Q: What is the target, and where does the binder sit?

A: It is a bacterial GrpB family protein. The binder, a nanobody, starts on a site of helices, strands and loops that mixes hydrophobic patches with charged side chains.

Q: Here is the target: MAAPRFRDCLAKPIIDILAVVRSLGELDARSDAMMALGYEPMGEFGIAGRRFFAKGGAIHRTHHIHAYELGHVEIAAHLDFRDYLRAHPGQARRYADRKARLAEQHRHDIEAYIAGKGPLVKELLESARQWRGA

And the starting nanobody: EVQLVESGGGLVQPGGSLRLSCAASDYTISNYDMGWYRQAPGKGREFVAAIYYSGSTEYADSVKGRFTISRDNSKNTVYLQMNSLRAEDTAVYYCAAYIPGLLDRLYWGQGTQVTVSS

Predicted structure:
């Protein structure tokens, strides 16, 4: 899913990749291999226990990697969200449509984009958790 | 959690200059996309400037050529240099940090007042 930018929210799609690793230390030791694949290591980038990587250069990012060690709470949230949307095409369309509408309405207002999208993401996450537990 | 502390606001005459600072406490700012917003009395908060992880910058049309955003990673601080100040620049200025994730997060400082008055 594309990440918003401060001014030009969602101008281009970015592919978000979840990577689950056994050891962040071993991933850190392989920074040269990640750079050879075109991924710039960016550390935690604001989320504790994450390794964040970006590909496509500074201006035209094409891919993000969100890497977490086994057991991190973000892993379950990402997988629940993905699996729920795969199982519920109507909700996936609803989410995609909301993002597209918000990006068009708030092209230059990241705060408004986040504020409009966040409640739907939280709703879908809660639904995903309930669906998983059922 | 990201905590942001702004400083450098004050009273300045039209045509004057002021430099705002934003220090981050919990994480290295080189790991963020950072920005400045402002809010004038009775108005909504509006975008002013951004500096991205790459070092690329963006500016609102109303401040281009007058304001410069920059980052000093050795001091973990983002700056907003404001030149040729005008009365319409009077506002509370907020530093912001954007963190992409499953739920995107936008963290705000407490704000610093800038008043442009003769």
């Amino acid at each position: 899913m594309a990440a918003p930018r401060f001014r030009d929210c969602l101008a281009k799609p970015i592919i978000d990749i979840l990577a689950v690793v056994r050891s962040l230390g071993e991933l850190d030791a392989r920074s040269d291999a990640m750079m050879a694949l075109g991924y710039e290591p960016m550390g935690e980038f604001g989320i504790a226990g994450r390794r964040f990587f970006a590909k496509g250069g500074a201006i035209h990012r094409t891919h993000h990697i969100h890497a977490y060690e086994l057991g991190h709470v973000e892993i379950a949230a990402h997988l629940d969200f993905r699996d729920y949307l795969r199982a519920h095409p109507g909700q996936a369309r609803r989410y995609a449509d909301r993002k597209a509408r918000l990006a068009e309405q708030h092209r230059h207002d990241i705060e408004a984009y986040i504020a409009g999208k966040g409640p739907l993401v939280k709703e879908l996450l809660e639904s995903a958790r309930q669906w998983r537990g059922a | 959690e990201v905590q942001l502390v702004e400083s450098g606001g004050g009273l300045v005459q039209p045509g004057g200059s002021l430099r705002l600072s934003c220090a981050a406490s919990d994480y290295t700012i080189s790991n963020y996309d950072m920005g400045w917003y402002r809010q004038a009395p009775g108005k909504g908060r509006e975008f002013v400037a951004a500096i991205y992880y790459s070092g690329s910058t963006e500016y609102a049309d109303s401040v281009k050529g007058r304001f410069t955003i920059s980052r000093d990673n050795s001091k973990n601080t983002v700056y907003l240099q404001m030149n040729s100040l005008r009365a319409e620049d009077t506002a509370v200025y907020y530093c912001a940090a954007y963190i992409p994730g499953l739920l995107d997060r936008l963290y705000w400082g407490q704000g610093t007042q800038v008043t442009v008055s003769s």

How should I read the results?

A: Structures and effects on binding are all computed, not measured. Numbering is sequential along each chain, not by an antibody scheme. Every change is to the nanobody, and each candidate is compared with the parent, the best design so far.

Q: In what direction, if any, would Ile99 to His, Gly101 to Ala and Leu102 to Met move binding?

A: Sharply downward, by prediction, with no reliable pose. In the parent's CDR3, Ile99 lies against target Gly46 and Ile47, Gly101 grazes the surface, and Leu102 nestles among target Ala77, His78, Phe81 and Leu125. The changes may disturb the loop's shape or hydrophobic fit.

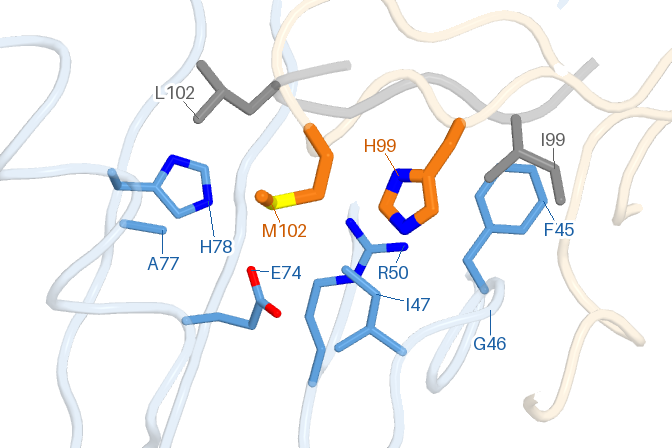
Leu102 to Met and Ile99 to His near target Gly46, Ile47, Ala77 and His78, with old side chains gray, new ones orange and target residues blue. Dashes in these pictures mark polar contacts in a single prediction; the text counts only contacts that most of the models share.

Q: With Thr28 to Ser, Met34 to Val and Leu106 to Trp, is the candidate tighter or looser?

A: Tighter in the prediction, so it becomes the parent. The large ring at CDR3 position 106 keeps target Ile110 and Ile114 and trades Glu111 for Phe6. Framework Arg45 gains backbone hydrogen bonds with target Asp109 and Ile110. CDR1 positions 28 and 34 make little contact before or after, though their contribution can't be excluded.

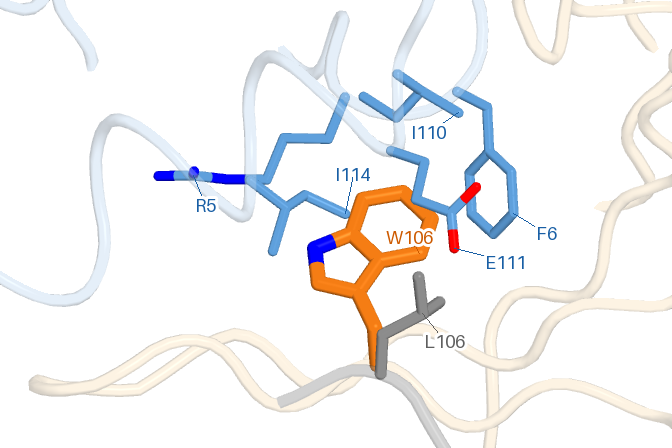
Leu106 to Trp beside target Phe6, Ile110, Glu111 and Ile114.

Q: I only have budget for improvements. Does Asn31 to Gln with Asp33 to Ser and Glu58 to Asp qualify?

A: It doesn't; predicted binding falls steeply, and the placement becomes uncertain. In the parent, CDR1 Asp33 forms a salt bridge with target Arg61, CDR2 Glu58 pairs with target Arg7, and Asn31 only brushes the surface. Serine removes a complementary charge, one plausible cause.

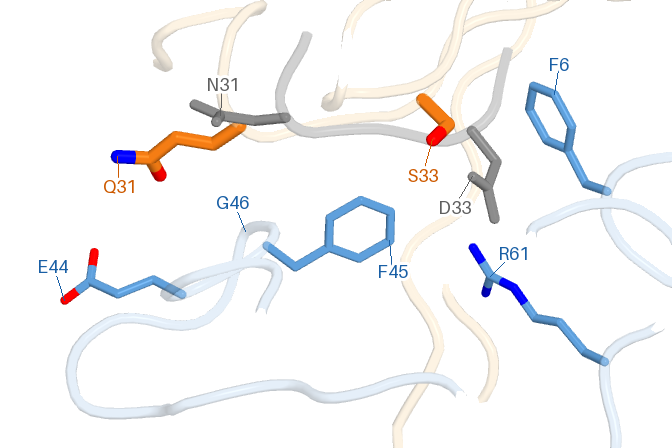
Asp33 to Ser and Asn31 to Gln near target Phe6, Phe45 and Arg61.

Q: Which way would Asn31 to Asp, Tyr52 to Asn and Leu102 to His move binding?

A: Downward, as modelled. Asp31 gains a backbone hydrogen bond with target Gly46, but the smaller Asn52 in CDR2 gives up tyrosine's packing against target Ala58 and Ile59. His102 keeps target Ala77 and His78 while losing Phe81 and Leu125, suggesting that a polar ring suits this greasy pocket poorly.

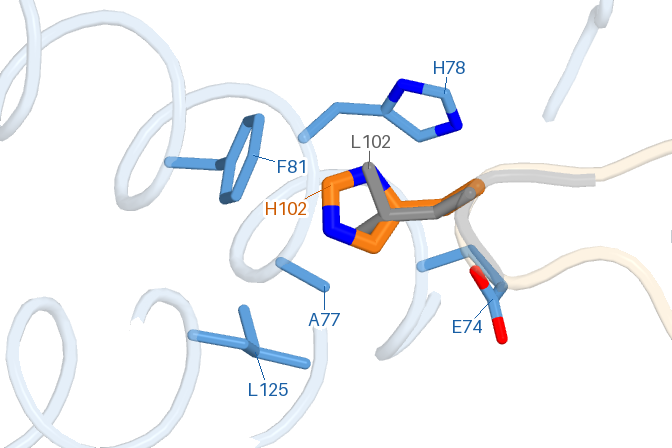
Leu102 to His among target Ala77, His78, Phe81 and Leu125.

Q: Do Asp33 to Ser, Tyr53 to Phe and Trp106 to Ala give a tighter or looser binder?

A: A much looser one is predicted, without a trustworthy pose. Asp33's charge goes again, and alanine removes the bulk that covers target Phe6, Ile110 and Ile114. CDR2 Tyr53, which rests on target Glu40, Met42 and Phe45, loses its hydroxyl. Any of these could matter.

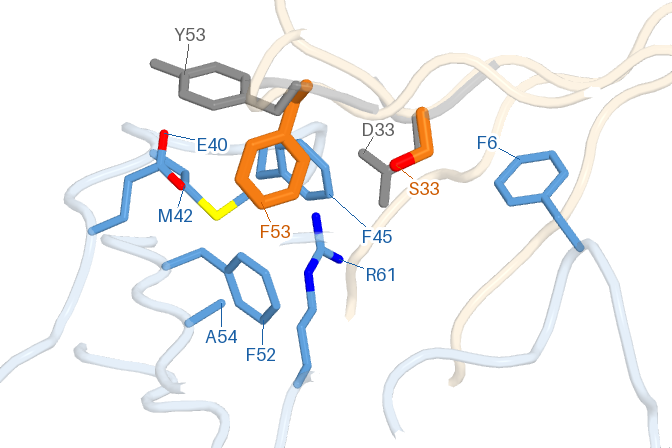
Tyr53 to Phe and Asp33 to Ser, laid onto the parent's pose near target Glu40, Met42, Phe45 and Arg61.

Q: Does Asp33 to His with Ala50 to Val and Ser54 to Tyr earn a place in my budget?

A: No; computed binding drops heavily, and no dependable pose emerges. Histidine cannot supply a negative charge for target Arg61. Both CDR2 changes add bulk, where Ala50 meets target Phe6 and Ser54 skims target Glu40 and Ala58, so crowding is also possible.

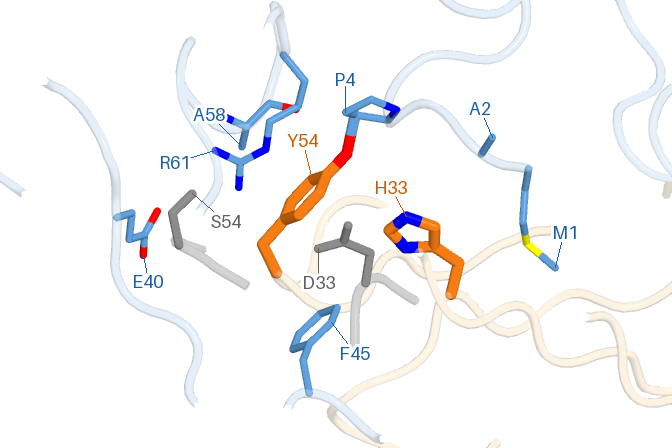
Asp33 to His and Ser54 to Tyr near target Glu40, Phe45, Ala58 and Arg61.

Q: Where would Asn31 to Arg, Glu58 to Asp and Trp106 to Leu take binding?

A: Upward, by prediction, making this the parent. Arg31 forms a salt bridge with target Glu40, where asparagine only grazed Phe45. Asp58 turns from target Arg7 to a hydrogen bond with His108, and Leu106 exchanges target Phe6 for Glu111. The pose shifts, bringing the binder's Ser28 onto target Met42 and Phe45, so no single change gets the credit. Asp58 evidently can be tolerated, despite its earlier showing.

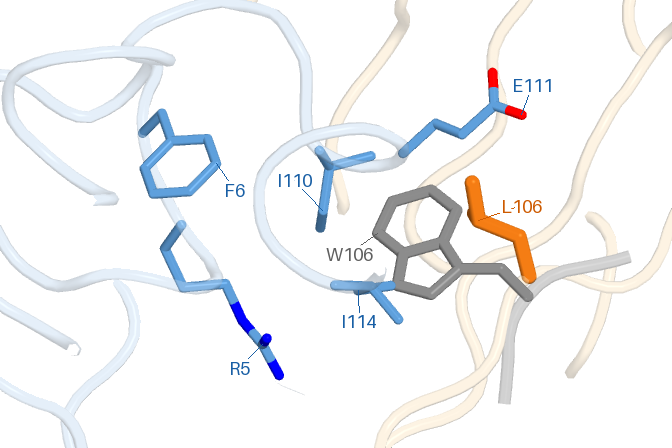
Trp106 to Leu beside target Phe6, Ile110, Glu111 and Ile114.

Q: Is the candidate with Tyr32 to Phe, Thr57 to Leu and Ile99 to Leu tighter or looser?

A: Far looser in the prediction, with no settled pose. The parent's CDR1 Tyr32 lies against target Met42, Phe45, Phe52 and Arg61 and hydrogen-bonds to His64, so its hydroxyl may be important. Leucine also alters the branching of Ile99, beside target Phe45. Thr57 has no consistent contact.

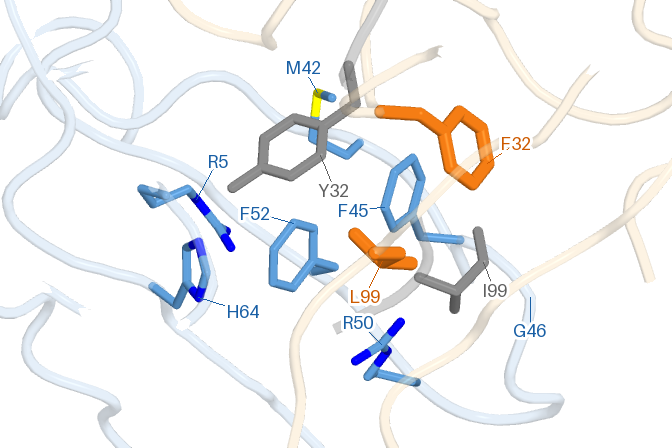
Tyr32 to Phe and Ile99 to Leu, laid onto the parent's pose near target Met42, Phe45, Phe52 and His64.

Q: Would Ile29 to Leu with Leu106 to His qualify for my budget?

A: It wouldn't; predicted binding goes down. His106 keeps leucine's neighbours and adds a hydrogen bond to target Glu111. But CDR1 position 29 loses target Phe45, and the binder's Ser28 loses its hold on target Met42 and Phe45. That lost packing may outweigh the new bond.

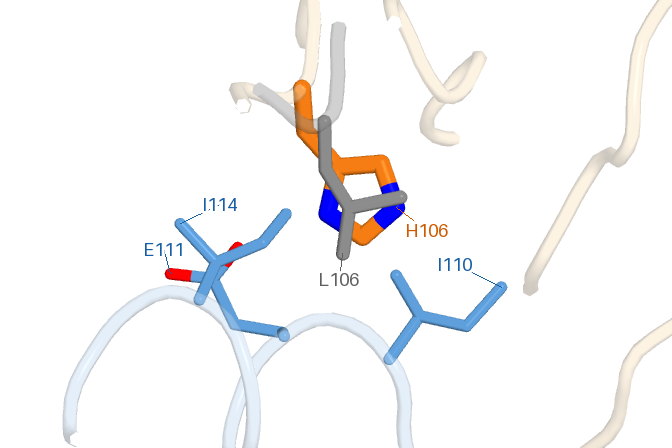
Leu106 to His beside target Ile110, Glu111 and Ile114.

Q: In what direction would Tyr52 to Trp and Tyr98 to Leu move binding?

A: Upward, as computed, and this becomes the parent. Tyr52 leans on target Arg7, whereas the broader tryptophan spans target Asp8, Leu10, His108 and Ile110. In CDR3, Leu98 keeps tyrosine's contacts with target Ile110 and Ile114. The extra buried surface at 52 is a likely explanation, though neither change is tested alone.

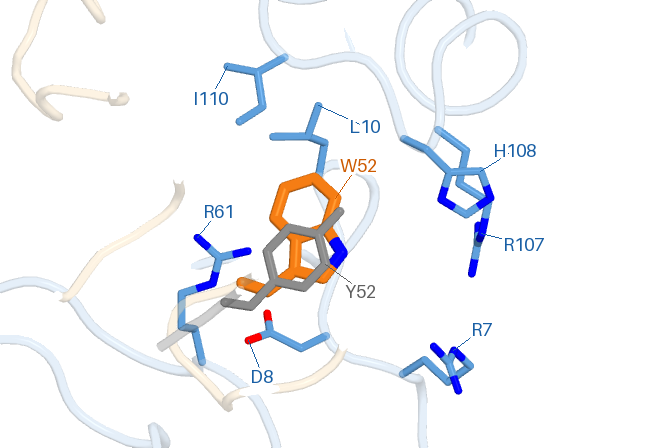
Tyr52 to Trp near target Arg7, Asp8, Leu10, His108 and Ile110.

Q: Tighter or looser with Trp52 to Tyr, Tyr53 to Phe and Leu106 to Ala?

A: Much looser, the prediction says. Tyr52 leaves tryptophan's patch for target Phe6. Phe53 cannot make tyrosine's hydrogen bond to target Glu40, and its packing shrinks to Arg61. Ala106 scarcely reaches target Ile110, Glu111 and Ile114. The losses probably compound.

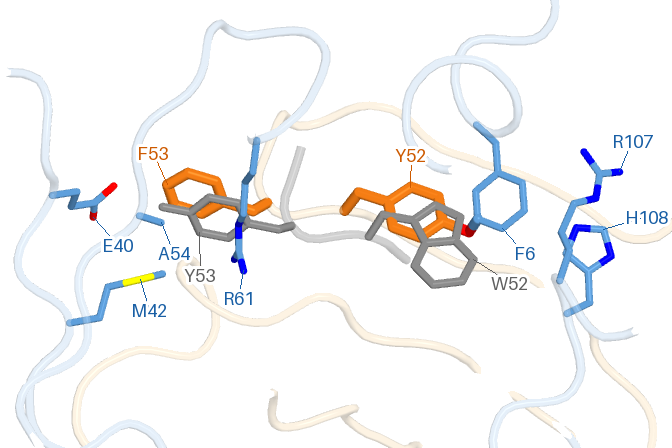
Tyr53 to Phe and Trp52 to Tyr near target Phe6, Glu40, Arg61 and His108.

Q: Does Trp52 to Met with Ser54 to Ala and Leu103 to Tyr make my budget?

A: No; modelled binding declines. Flexible methionine only skims the patch that tryptophan covers. Ala54 loses serine's hydrogen bonds with target Asp8 and lies against Ile59 and His60 instead. In CDR3, Tyr103 keeps target Val121 and Lys122 but loses Gly118.

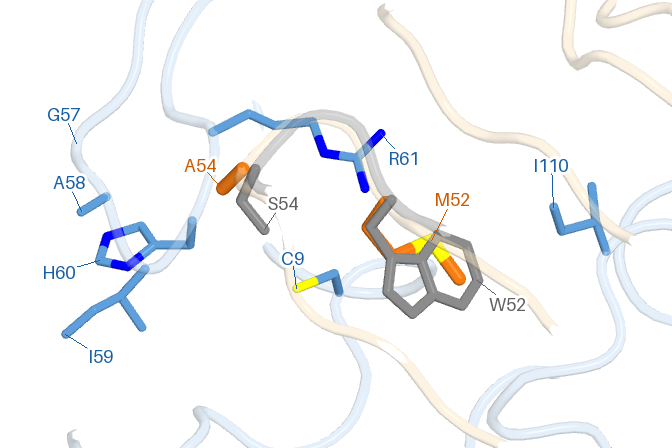
Trp52 to Met and Ser54 to Ala near target Ile59, His60, Arg61 and Ile110.

Q: Which way does binding go with Arg31 to Gly, Asp58 to Gln and Asp104 to Leu?

A: Steeply downward, by prediction. Each change removes a salt bridge: Arg31's with target Glu40, Asp58's with target Arg7 in this parent, and CDR3 Asp104's with target Lys117. Gly31's backbone hydrogen bond to target Arg61 and Leu104's packing on target Tyr113 apparently cannot compensate.

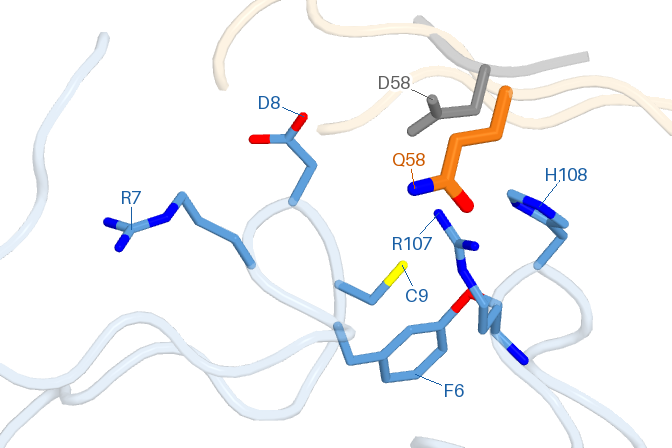
Asp58 to Gln near target Arg7, Asp8 and His108.

Q: Is Ser28 to Leu with Val34 to Asn and Leu102 to Gln tighter or looser?

A: Far looser as computed, with no credible placement. Glutamine puts a polar amide where Leu102 meets target Phe81 and Leu125, and leucine may crowd Ser28's spot against target Met42 and Phe45. Val34 makes little contact, but asparagine there could unsettle the nanobody's core.

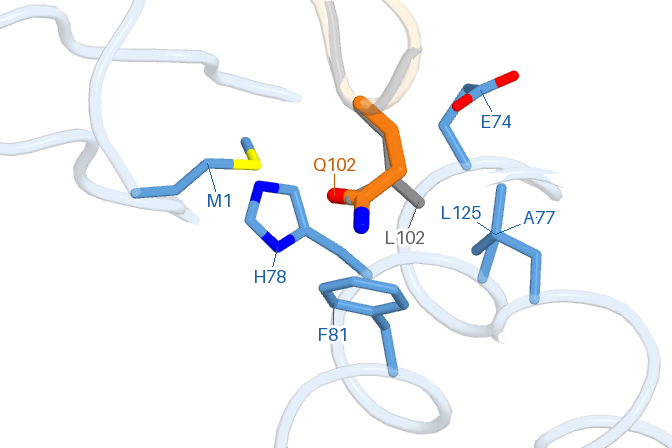
Leu102 to Gln among target Ala77, His78, Phe81 and Leu125.

Q: Does Tyr53 to Ala with Thr57 to Trp and Leu106 to Phe qualify as an improvement?

A: It doesn't; predicted binding falls sharply. Alanine loses tyrosine's hydrogen bond to target Glu40 and its broad packing, including Met42, Ala54 and Arg61. Trp57 remains at the fringe, as threonine is, and Phe106 loses target Ile114. The missing tyrosine seems the likeliest cause.

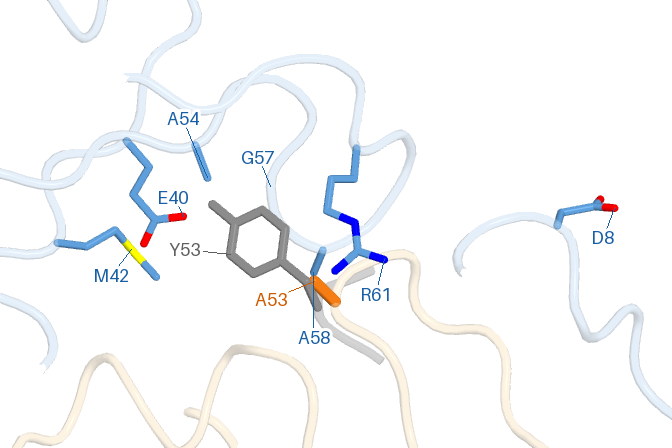
Tyr53 to Ala near target Glu40, Met42, Ala54 and Arg61.

Q: Which design is best overall?

A: The one made by Tyr52 to Trp and Tyr98 to Leu. It also carries Ser28, Arg31, Val34 and Asp58, with Leu106 restored. It is predicted to bind far better than the start, with a confidently modelled interface.

Its sequence is: EVQLVESGGGLVQPGGSLRLSCAASDYSISRYDVGWYRQAPGKGREFVAAIWYSGSTDYADSVKGRFTISRDNSKNTVYLQMNSLRAEDTAVYYCAALIPGLLDRLYWGQGTQVTVSS

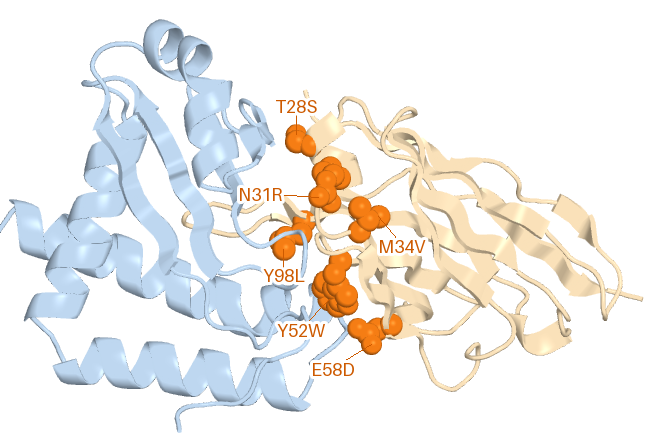
The final complex, with the target pale blue, the binder pale orange and side chains that differ from the start as orange spheres.

Q: What does this target want from a binder?

A: The predictions favor hydrophobic packing framed by complementary charges, though grouped changes leave each position's role an inference. In CDR3, they favor aliphatic side chains: Leu102 and Leu103 on the target's helical patch around Phe81, Val121 and Leu125, and Leu98 and Leu106 on target Ile110 and Ile114. Trp106 also serves in an earlier pose.

In CDR1 and CDR2, they favor broad Trp52 against target Leu10 and His108, and tyrosines at 32 and 53, which both pack and hydrogen-bond, to target His64 and Glu40 respectively. The binder's Arg31, Asp33, Asp58 and Asp104 complement target Glu40, Arg61, Arg7 and Lys117, in that order.

The predictions argue against neutralizing those charges, removing either tyrosine's hydroxyl, shrinking position 52, putting alanine at 106 or placing a polar side chain at 102.